# Reading a minibinder's interface with a DUF1795 protein

The target is a DUF1795 domain-containing protein from Alphaproteobacteria.

Target sequence: MVKLAADPPQGWHDKTMIVYSAPHEPGRAMAPNMVISRDALLEGESFREYCNRQIETFRSNLPQFNRESEGYGRSHERDAFQIQFTWRSAAGLLRQRVFFIATGTQVVVNYAVTAAADDFAAYEPAFERGLASLRIDAPPAAAAGMH

Starting binder: MSRAERIVAEAMRRFGIESVRFEKDGRNYEAYVDDDGRFHPIADIEDAPLHPEPRDPDQKDPNILLMLLMSIIFGLDLDD

Backbone model:
Amino acid sequence: MVKLAADPPQGWHDKTMIVYSAPHEPGRAMAPNMVISRDALLEGESFREYCNRQIETFRSNLPQFNRESEGYGRSHERDAFQIQFTWRSAAGLLRQRVFFIATGTQVVVNYAVTAAADDFAAYEPAFERGLASLRIDAPPAAAAGMH
Amino acid sequence: MSRAERIVAEAMRRFGIESVRFEKDGRNYEAYVDDDGRFHPIADIEDAPLHPEPRDPDQKDPNILLMLLMSIIFGLDLDD
């Protein structure tokens, strides 16, 4: 796998999103996939307020949104929130698991995995390995120590 | 409009996403809503018509909806 990185001009926005998908297979409605990106807290927004706002976004926009599990915890030695749900897309019933991972800055890392609802269980080990492999570079420790 | 295009257009409509650019399988695409409010959700940039005026640069689509749209796009066979 060729890995790419670049140093953008200072003040430019990083709009990158990482997508990995399984190969398409005949008879499968959707290739399981992983999507990784950065989001930002609103000014003054706590991580819990951010997570609540994301849940409301799901509820407002996803037909037949059905929450299966959710919880706060730790991921990558950071505060994290996990939610798993189904919803009715035009491609069929999808199951998704989404992690929001705090970074100690305004940035929240988003990790989302998707499969057709009936396929999801078969891909859980791959999705768990994908999450475990995620590397999050935090701001320098000196900046954090300057409270 | 192909099946993949209809599925992507429906997601864009529900999420309120007016346009998106992405790369898949070495090709560049732009999906957008045309001037009469119809969706043209998947186009190769090389074949794309002149698209509508850029939306307000201060307006942002929610990140999580863009991620879910990418999940759908990359979950589909775009040639289907």

All structures here are predicted, and every binding outcome is computed from them rather than measured.

## Round 1: p.Glu10Asn and p.Ile64Leu

The starting binder is the current lead until a variant outperforms it. Its Glu10, in helix 1, rests on target Ala90, and Ile64, in helix 2, meets target Thr57, Phe58 and Phe100. True or false: these replacements would cost some predicted binding?

Result: True, so they are dropped. Both positions keep their partners and Leu64 adds target Gln54, but binder Ser71 loses its side-chain hydrogen bond to target Asn33. Neither replacement can be singled out.

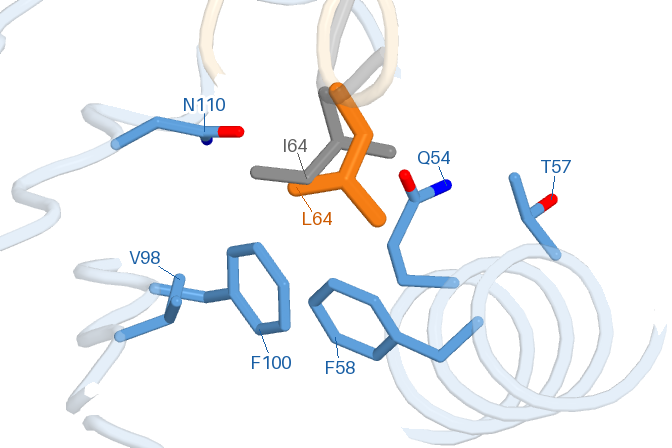
Close-up of p.Ile64Leu, with the old side chain gray, the new one orange and target residues, including Thr57, Phe58 and Phe100, blue. The close-ups each come from a single predicted structure, whose polar contacts are dashed; the text goes by what most predictions agree on, which may be fewer bonds.

## Round 2: p.Leu65Ile and p.Leu76His

Binder Leu65 lies against target Thr57 and Asn61, while the backbone of loop residue Leu76 hydrogen-bonds to target His24. Does this pair reduce predicted binding?

Result: Yes, sharply, and no reliable placement emerges. Isoleucine branches near the backbone and may suit the helix less well, or polar histidine may disturb the loop.

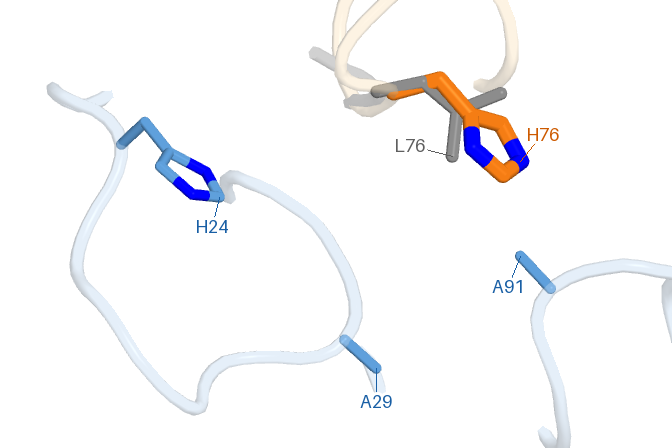
Binder p.Leu76His beside target His24, Ala29 and Ala91.

## Round 3: p.Ile64Ala and p.Gly75Ser

Binder Ile64 sits against target Phe58 and Phe100, and Gly75, ending helix 2, makes a backbone-to-backbone hydrogen bond with target Ala31. Would these replacements be expected to raise or lower binding?

Result: Lower it greatly, most likely. The model cannot settle on a pose. Alanine could leave the aromatic patch uncovered, and serine adds bulk where the backbones approach closely.

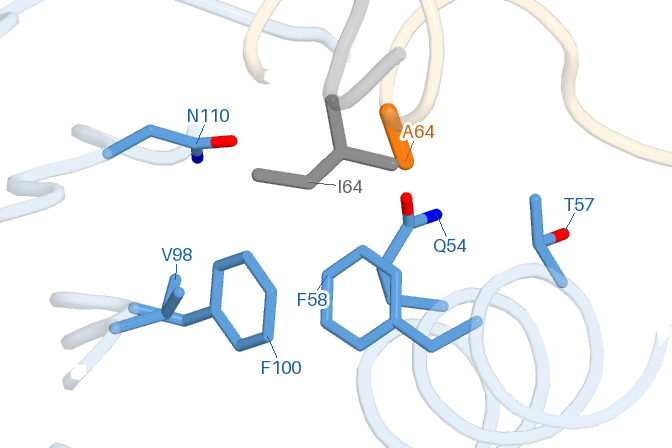
Binder p.Ile64Ala with target Thr57, Phe58 and Phe100.

## Round 4: p.Pro62Val, p.Ser71Asp and p.Phe74Leu

In binder helix 2, Pro62 grazes target Thr57, Ser71 hydrogen-bonds to target Asn33 and Thr114, and Phe74 covers target Val19. How is the computed favourability of binding affected?

Result: It falls steeply, leaving no trustworthy pose. Burying aspartate's charge in place of a small hydroxyl is one plausible cause.

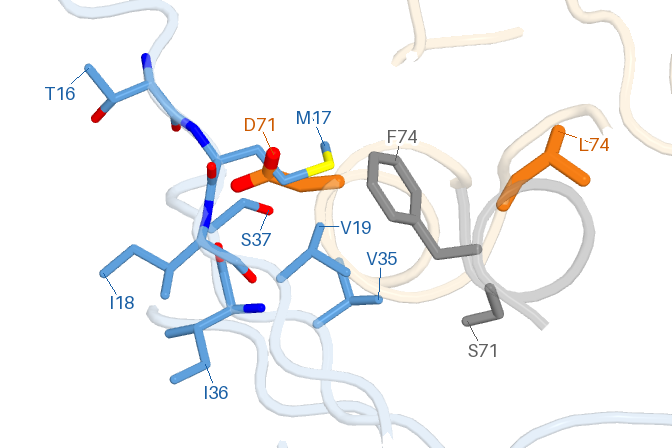
Binder p.Ser71Asp and p.Phe74Leu, laid onto the earlier design's pose, near target Met17, Val19 and Val35.

## Round 5: p.Met70Tyr and p.Ser71His

Binder Met70 leans on target Met17, and Ser71 bonds to the target's strands at Asn33 and Thr114. Is this variant predicted to bind worse than the current lead?

Result: Yes, much worse. Tyr70 retains its contact, while His71 keeps the hydrogen bonds and spreads onto target Met34, Val35, Ala112 and Val113. Yet binder Met67 loses target Met17 and Ile36. The rings may crowd the helix, so extra contacts need not mean a better fit.

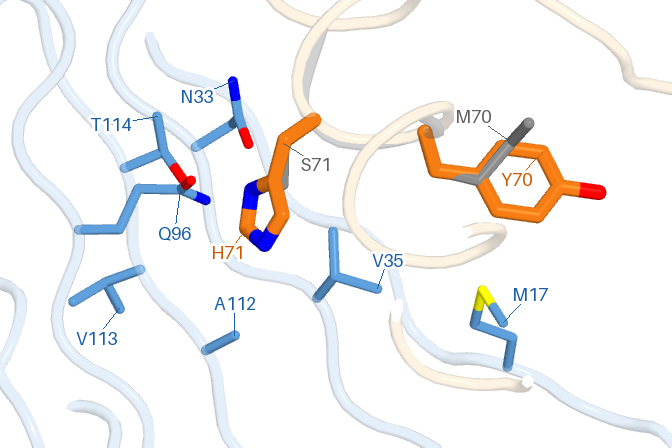
Binder p.Ser71His and p.Met70Tyr with target Met17, Asn33, Val35 and Thr114.

## Round 6: p.Lys24Gly and p.Asp77Asn

Binder Lys24, in strand 1, only brushes target His24, which binder Asp77 contacts from the terminal loop. Is this variant a stronger binder in the prediction?

Result: No, it is far weaker, with no dependable pose. Glycine may loosen the binder's strand, or the lost negative charge may matter near the histidine.

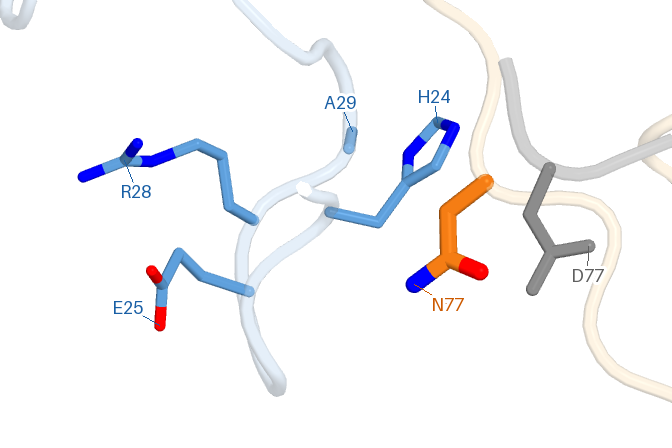
Binder p.Asp77Asn near target His24, Glu25 and Arg28.

## Round 7: p.Ile64Leu, p.Leu68Met and p.Phe74His

Binder Ile64 and Leu68 share target Phe58, with Leu68 also touching target Leu62. Binder Phe74 rests on target Val19. True or false: these replacements would cost predicted binding?

Result: False; it stays about level, so the current lead remains. Leu64 adds target Gln54, Met68 reaches target Phe85, Trp87 and Gln96, and His74 keeps Val19. Similar shapes probably preserve the fit, though gains and losses could cancel.

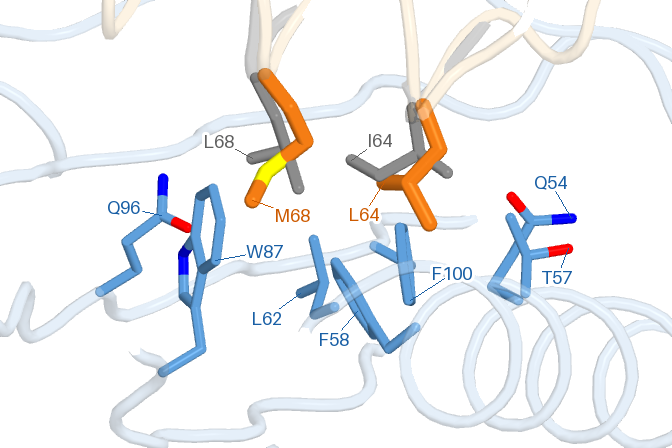
Binder p.Ile64Leu and p.Leu68Met with target Phe58, Leu62, Trp87 and Phe100.

## Round 8: p.Ile45Val, p.Pro52Ala and p.Asp61Asn

Binder Ile45 and Asp61 lie in loops and Pro52 in strand 3, all without lasting target contact. Do these replacements reduce predicted binding?

Result: No, they increase it, and all three enter the current lead. Binder Asn61 hydrogen-bonds to target Arg53, Gln54 and Thr57. The binder's Lys60 backbone also bonds to Arg53 and its Leu50 reaches target Met17, although Ser71 loses its side-chain bonds. An amide can both donate and accept hydrogen bonds, making Asn61 a likely but unproven contributor.

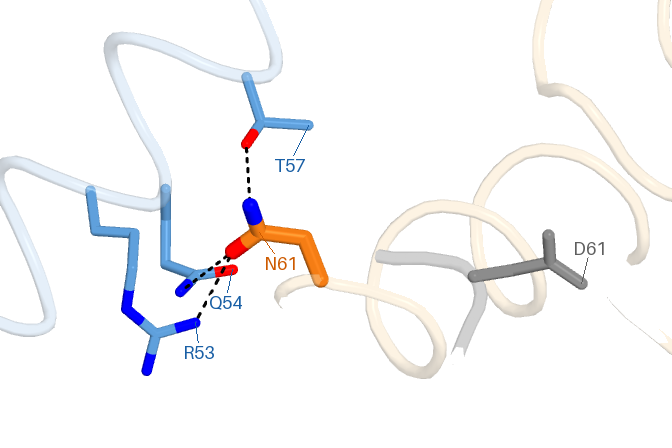
Binder p.Asp61Asn with target Arg53, Gln54 and Thr57, the old binder laid onto the new pose.

## Round 9: p.Glu10His, p.Asn63Leu and p.Leu76Asp

Binder Glu10 touches target Ala90, Asn63 hydrogen-bonds to target Ser37 and Asn110, and Leu76's backbone bonds to target His24. Should this variant raise or lower expected binding?

Result: Lower it substantially, and its position on the target becomes uncertain. Leucine's side chain cannot replace asparagine's hydrogen bonds, though either other replacement could also hurt.

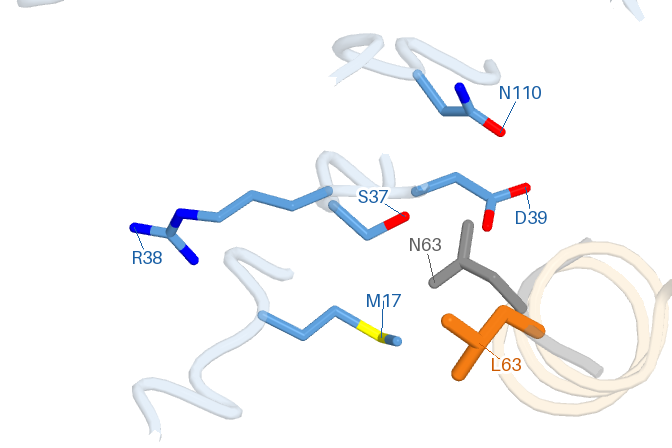
Binder p.Asn63Leu with target Ser37, Asp39 and Asn110.

## Round 10: p.Phe15Tyr and p.Leu76Phe

Binder Phe15 extends from helix 1 onto target Leu62 and Trp87, while Leu76 sits by target His24. What happens to the modelled favourability of binding?

Result: It drops markedly. Tyr15 loses Trp87, and Phe76 trades the His24 bond for contact with target Met30 and Ala91. The added hydroxyl may suit this hydrophobic patch poorly, or the ring at 76 may displace the loop.

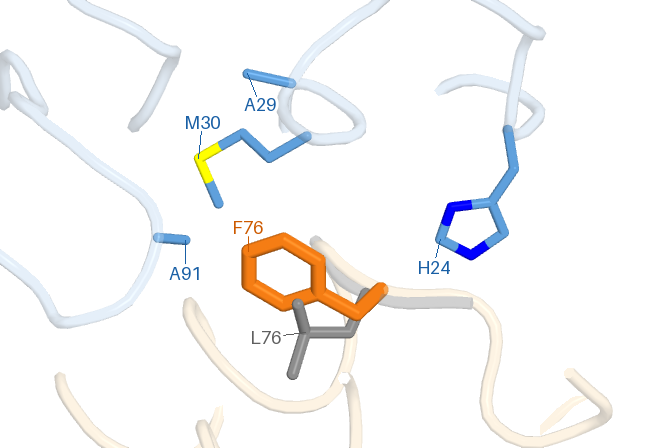
Binder p.Leu76Phe with target His24, Met30 and Ala91.

## Round 11: p.Asn61Ser, p.Asn63Pro and p.Gly75Ser

Binder Asn61 bonds to target Arg53, Gln54 and Thr57, Asn63 to target Ser37 and Asn110, and Gly75 to target Ala31. Is the variant predicted to be a worse binder?

Result: Yes, by a wide margin. Ser61 disengages and Pro63 only rests on target Asp39, whereas Ser75 preserves the backbone bond and adds target Met30. Losing the asparagines' polar contacts seems the likeliest explanation.

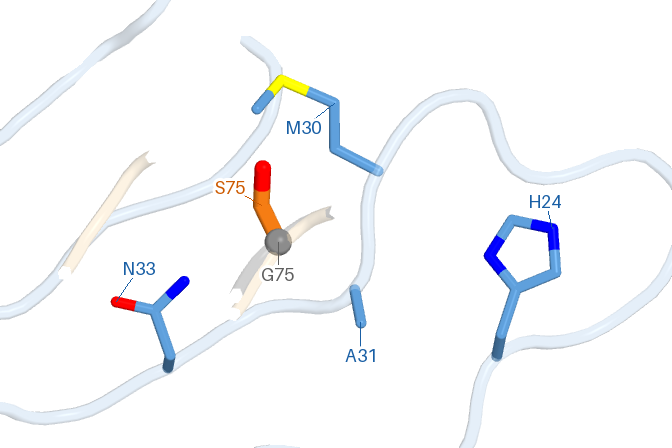
Binder p.Gly75Ser near target Met30, Ala31 and Asn33.

## Round 12: p.Leu50Ile and p.Asp77Pro

In the binder's loops, Leu50 touches target Met17 and Asp77 touches target His24. Is the variant expected to bind more strongly?

Result: No, more weakly. Pro77 stays against His24, but Ile50 lets go of Met17. Altered branching may shorten its reach, and proline may constrain the tail.

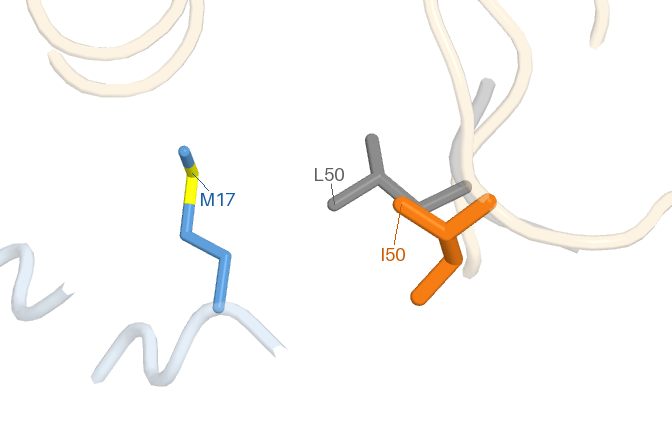
Binder p.Leu50Ile beside target Met17.

## Round 13: p.Asn63Leu and p.Ile72Asn

Binder Asn63 bonds to target Ser37 and Asn110, while Ile72 lies against target Trp87. True or false: swapping their polar and hydrophobic roles would cost predicted binding?

Result: True, a great deal. Leu63 touches its neighbours without hydrogen-bonding, and Asn72 leaves Trp87. Binder Ser71 regains its side-chain bonds, but target Arg53 loses its bonds to binder Lys60 and Asn61. Each new side chain appears mismatched to its surroundings.

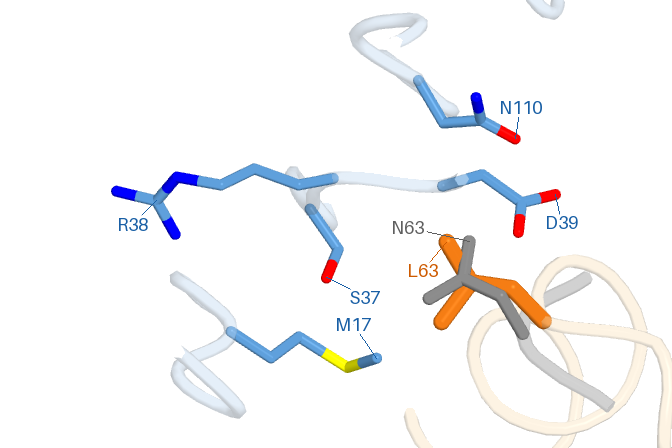
Binder p.Asn63Leu among target Ser37, Arg38, Asp39 and Asn110.

## Round 14: p.Ile7Val and p.Phe74Lys

Binder Ile7 meets target Ala90 and Ala91, and Phe74 covers target Val19. Do these replacements reduce computed binding?

Result: Yes. Both positions keep their partners, while binder Asn63 loses its bond to target Asn110. Smaller valine and flexible, charged lysine may cover these nonpolar surfaces less effectively.

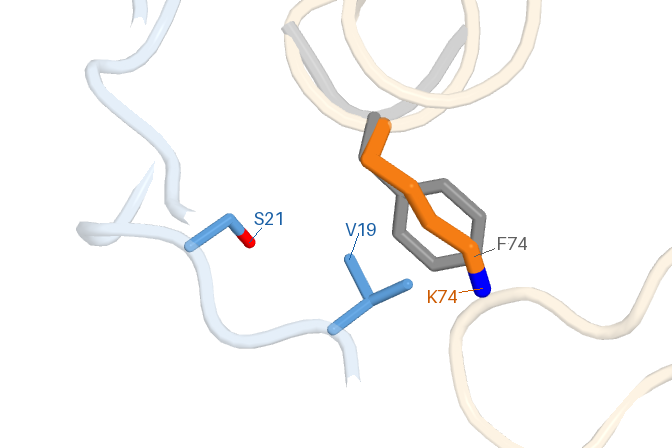
Binder p.Phe74Lys near target Val19 and Ser21.

## Round 15: p.Ile64Leu and p.Phe74His

In the current lead, Ile64 contacts target Phe58 and Phe100, and Phe74 contacts target Val19. Would this pair be expected to raise or lower binding?

Result: Raise it, and both are carried forward. Leu64 adds target Gln54 and Thr57, while His74 keeps a ring on Val19. Binder Asn63 switches its hydrogen bonding to target Asp39, and binder Arg3 bonds to target Ala29's backbone. Leucine may fit better, but this pair brought no gain alongside p.Leu68Met in round 7's earlier background, so context appears to matter.

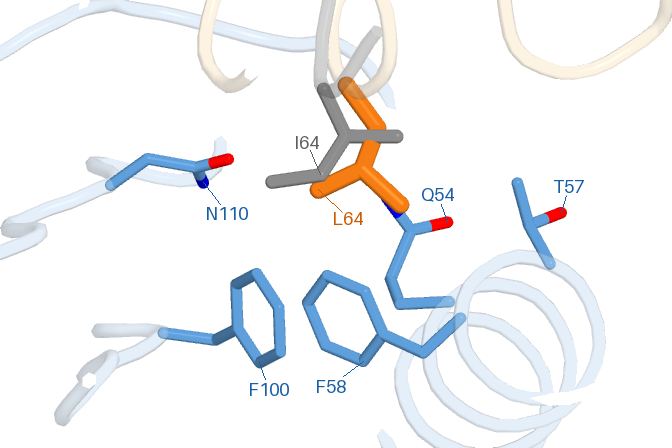
Binder p.Ile64Leu with target Gln54, Thr57, Phe58 and Phe100.

## Round 16: p.Lys60Gln and p.Leu64Arg

Binder Lys60's backbone bonds to target Arg53, and Leu64 nestles against target Phe58 and Phe100. How does the predicted favourability of binding respond?

Result: It declines sharply. Gln60 loses the backbone bond, while Arg64 hydrogen-bonds to target Gln54 and Asn110. Those bonds probably cannot repay the cost of burying a charge beside the phenylalanines.

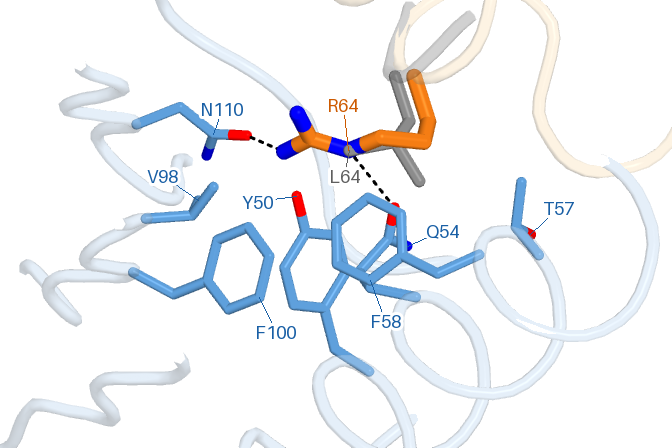
Binder p.Leu64Arg with target Gln54, Phe58, Phe100 and Asn110.

## Round 17: p.Phe15Met and p.Lys60Pro

Binder Phe15 contacts target Asn61, Leu62 and Trp87, and Lys60 holds target Arg53 through its backbone. Does the model make this variant a worse binder?

Result: Yes, considerably worse. Both new residues lose steady contact, and binder Asn61 loses its hydrogen bonds. Methionine lacks the flat ring, and proline may reshape the loop that presents Asn61.

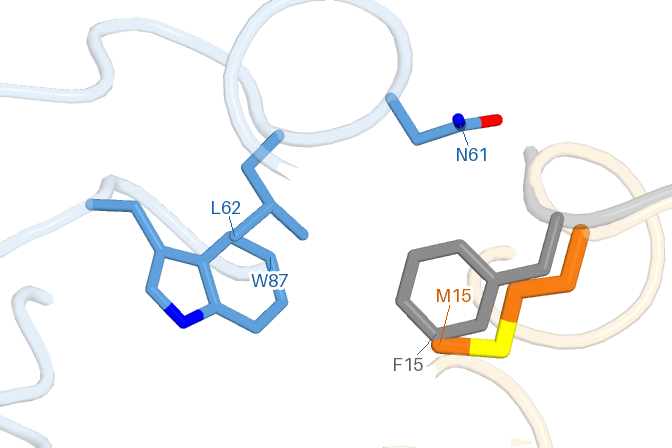
Binder p.Phe15Met near target Asn61, Leu62 and Trp87.

## Round 18: p.Val8Ile and p.Pro49Gly

Neither binder Val8, in helix 1, nor Pro49, in a loop, consistently touches the target. Is this variant predicted to bind more strongly?

Result: Yes, and both replacements are kept. Neither new residue gains a steady target contact, so the interface does not explain the improvement. Better internal packing or a relaxed loop is possible.

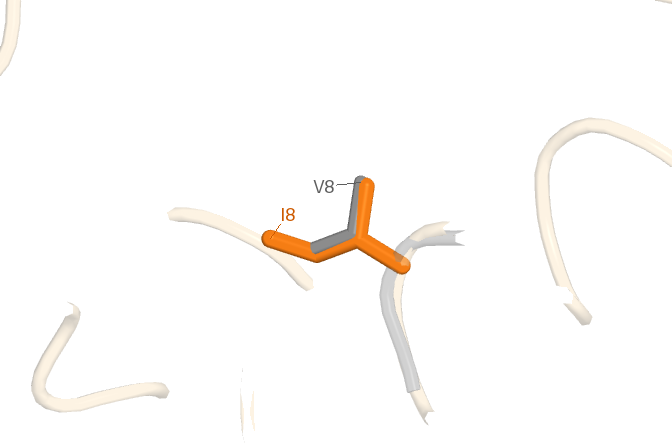
Binder p.Val8Ile, with no target residue close enough to draw.

## What the predictions favor

The best design comes from round 18 and carries p.Val8Ile, p.Ile45Val, p.Pro49Gly, p.Pro52Ala, p.Asp61Asn, p.Ile64Leu and p.Phe74His. It is predicted to bind far better than the starting binder, with a confidently modelled interface.

Final binder: MSRAERIIAEAMRRFGIESVRFEKDGRNYEAYVDDDGRFHPIADVEDAGLHAEPRDPDQKNPNLLLMLLMSIIHGLDLDD

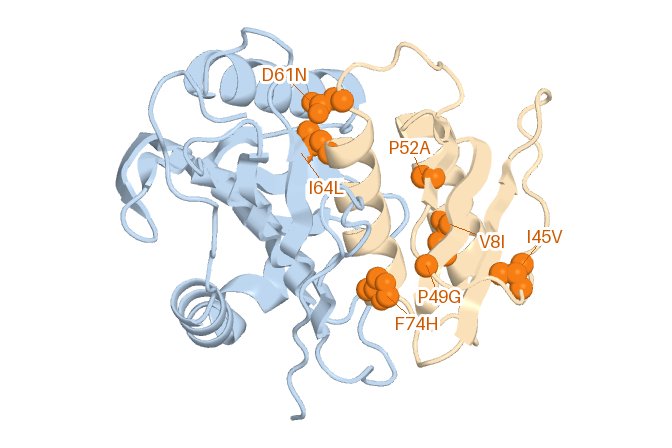
The final complex, with the target pale blue, the binder pale orange and side chains that differ from the start as orange spheres.

Because replacements came in groups, individual preferences remain inferences. The predictions favor a largely hydrophobic helix 2: binder Leu64 and Leu68 at target Phe58, Met67 at target Val35, Met70 at target Met17, and Ile72 at target Trp87. From helix 1, binder Phe15 also covers Trp87, while Ile7 meets target Ala90 and Ala91.

Around this core, they favor binder Asn61 bonding to target Arg53, Gln54 and Thr57, supported by Lys60, and Asn63 facing target Asp39. Small binder Ser71 and Gly75 suit backbone bonds to target Asn33 and Ala31, and a ring at 74 suits target Val19.

The predictions argue against charge at binder 64, 71 or 74, alanine at 64, bulky rings at 70 and 71 together, nonpolar residues at 63, and a polar residue at 72. They also favor leaving Phe15, Lys60, Leu76 and Asp77 in place, since every variant that replaced them fared worse.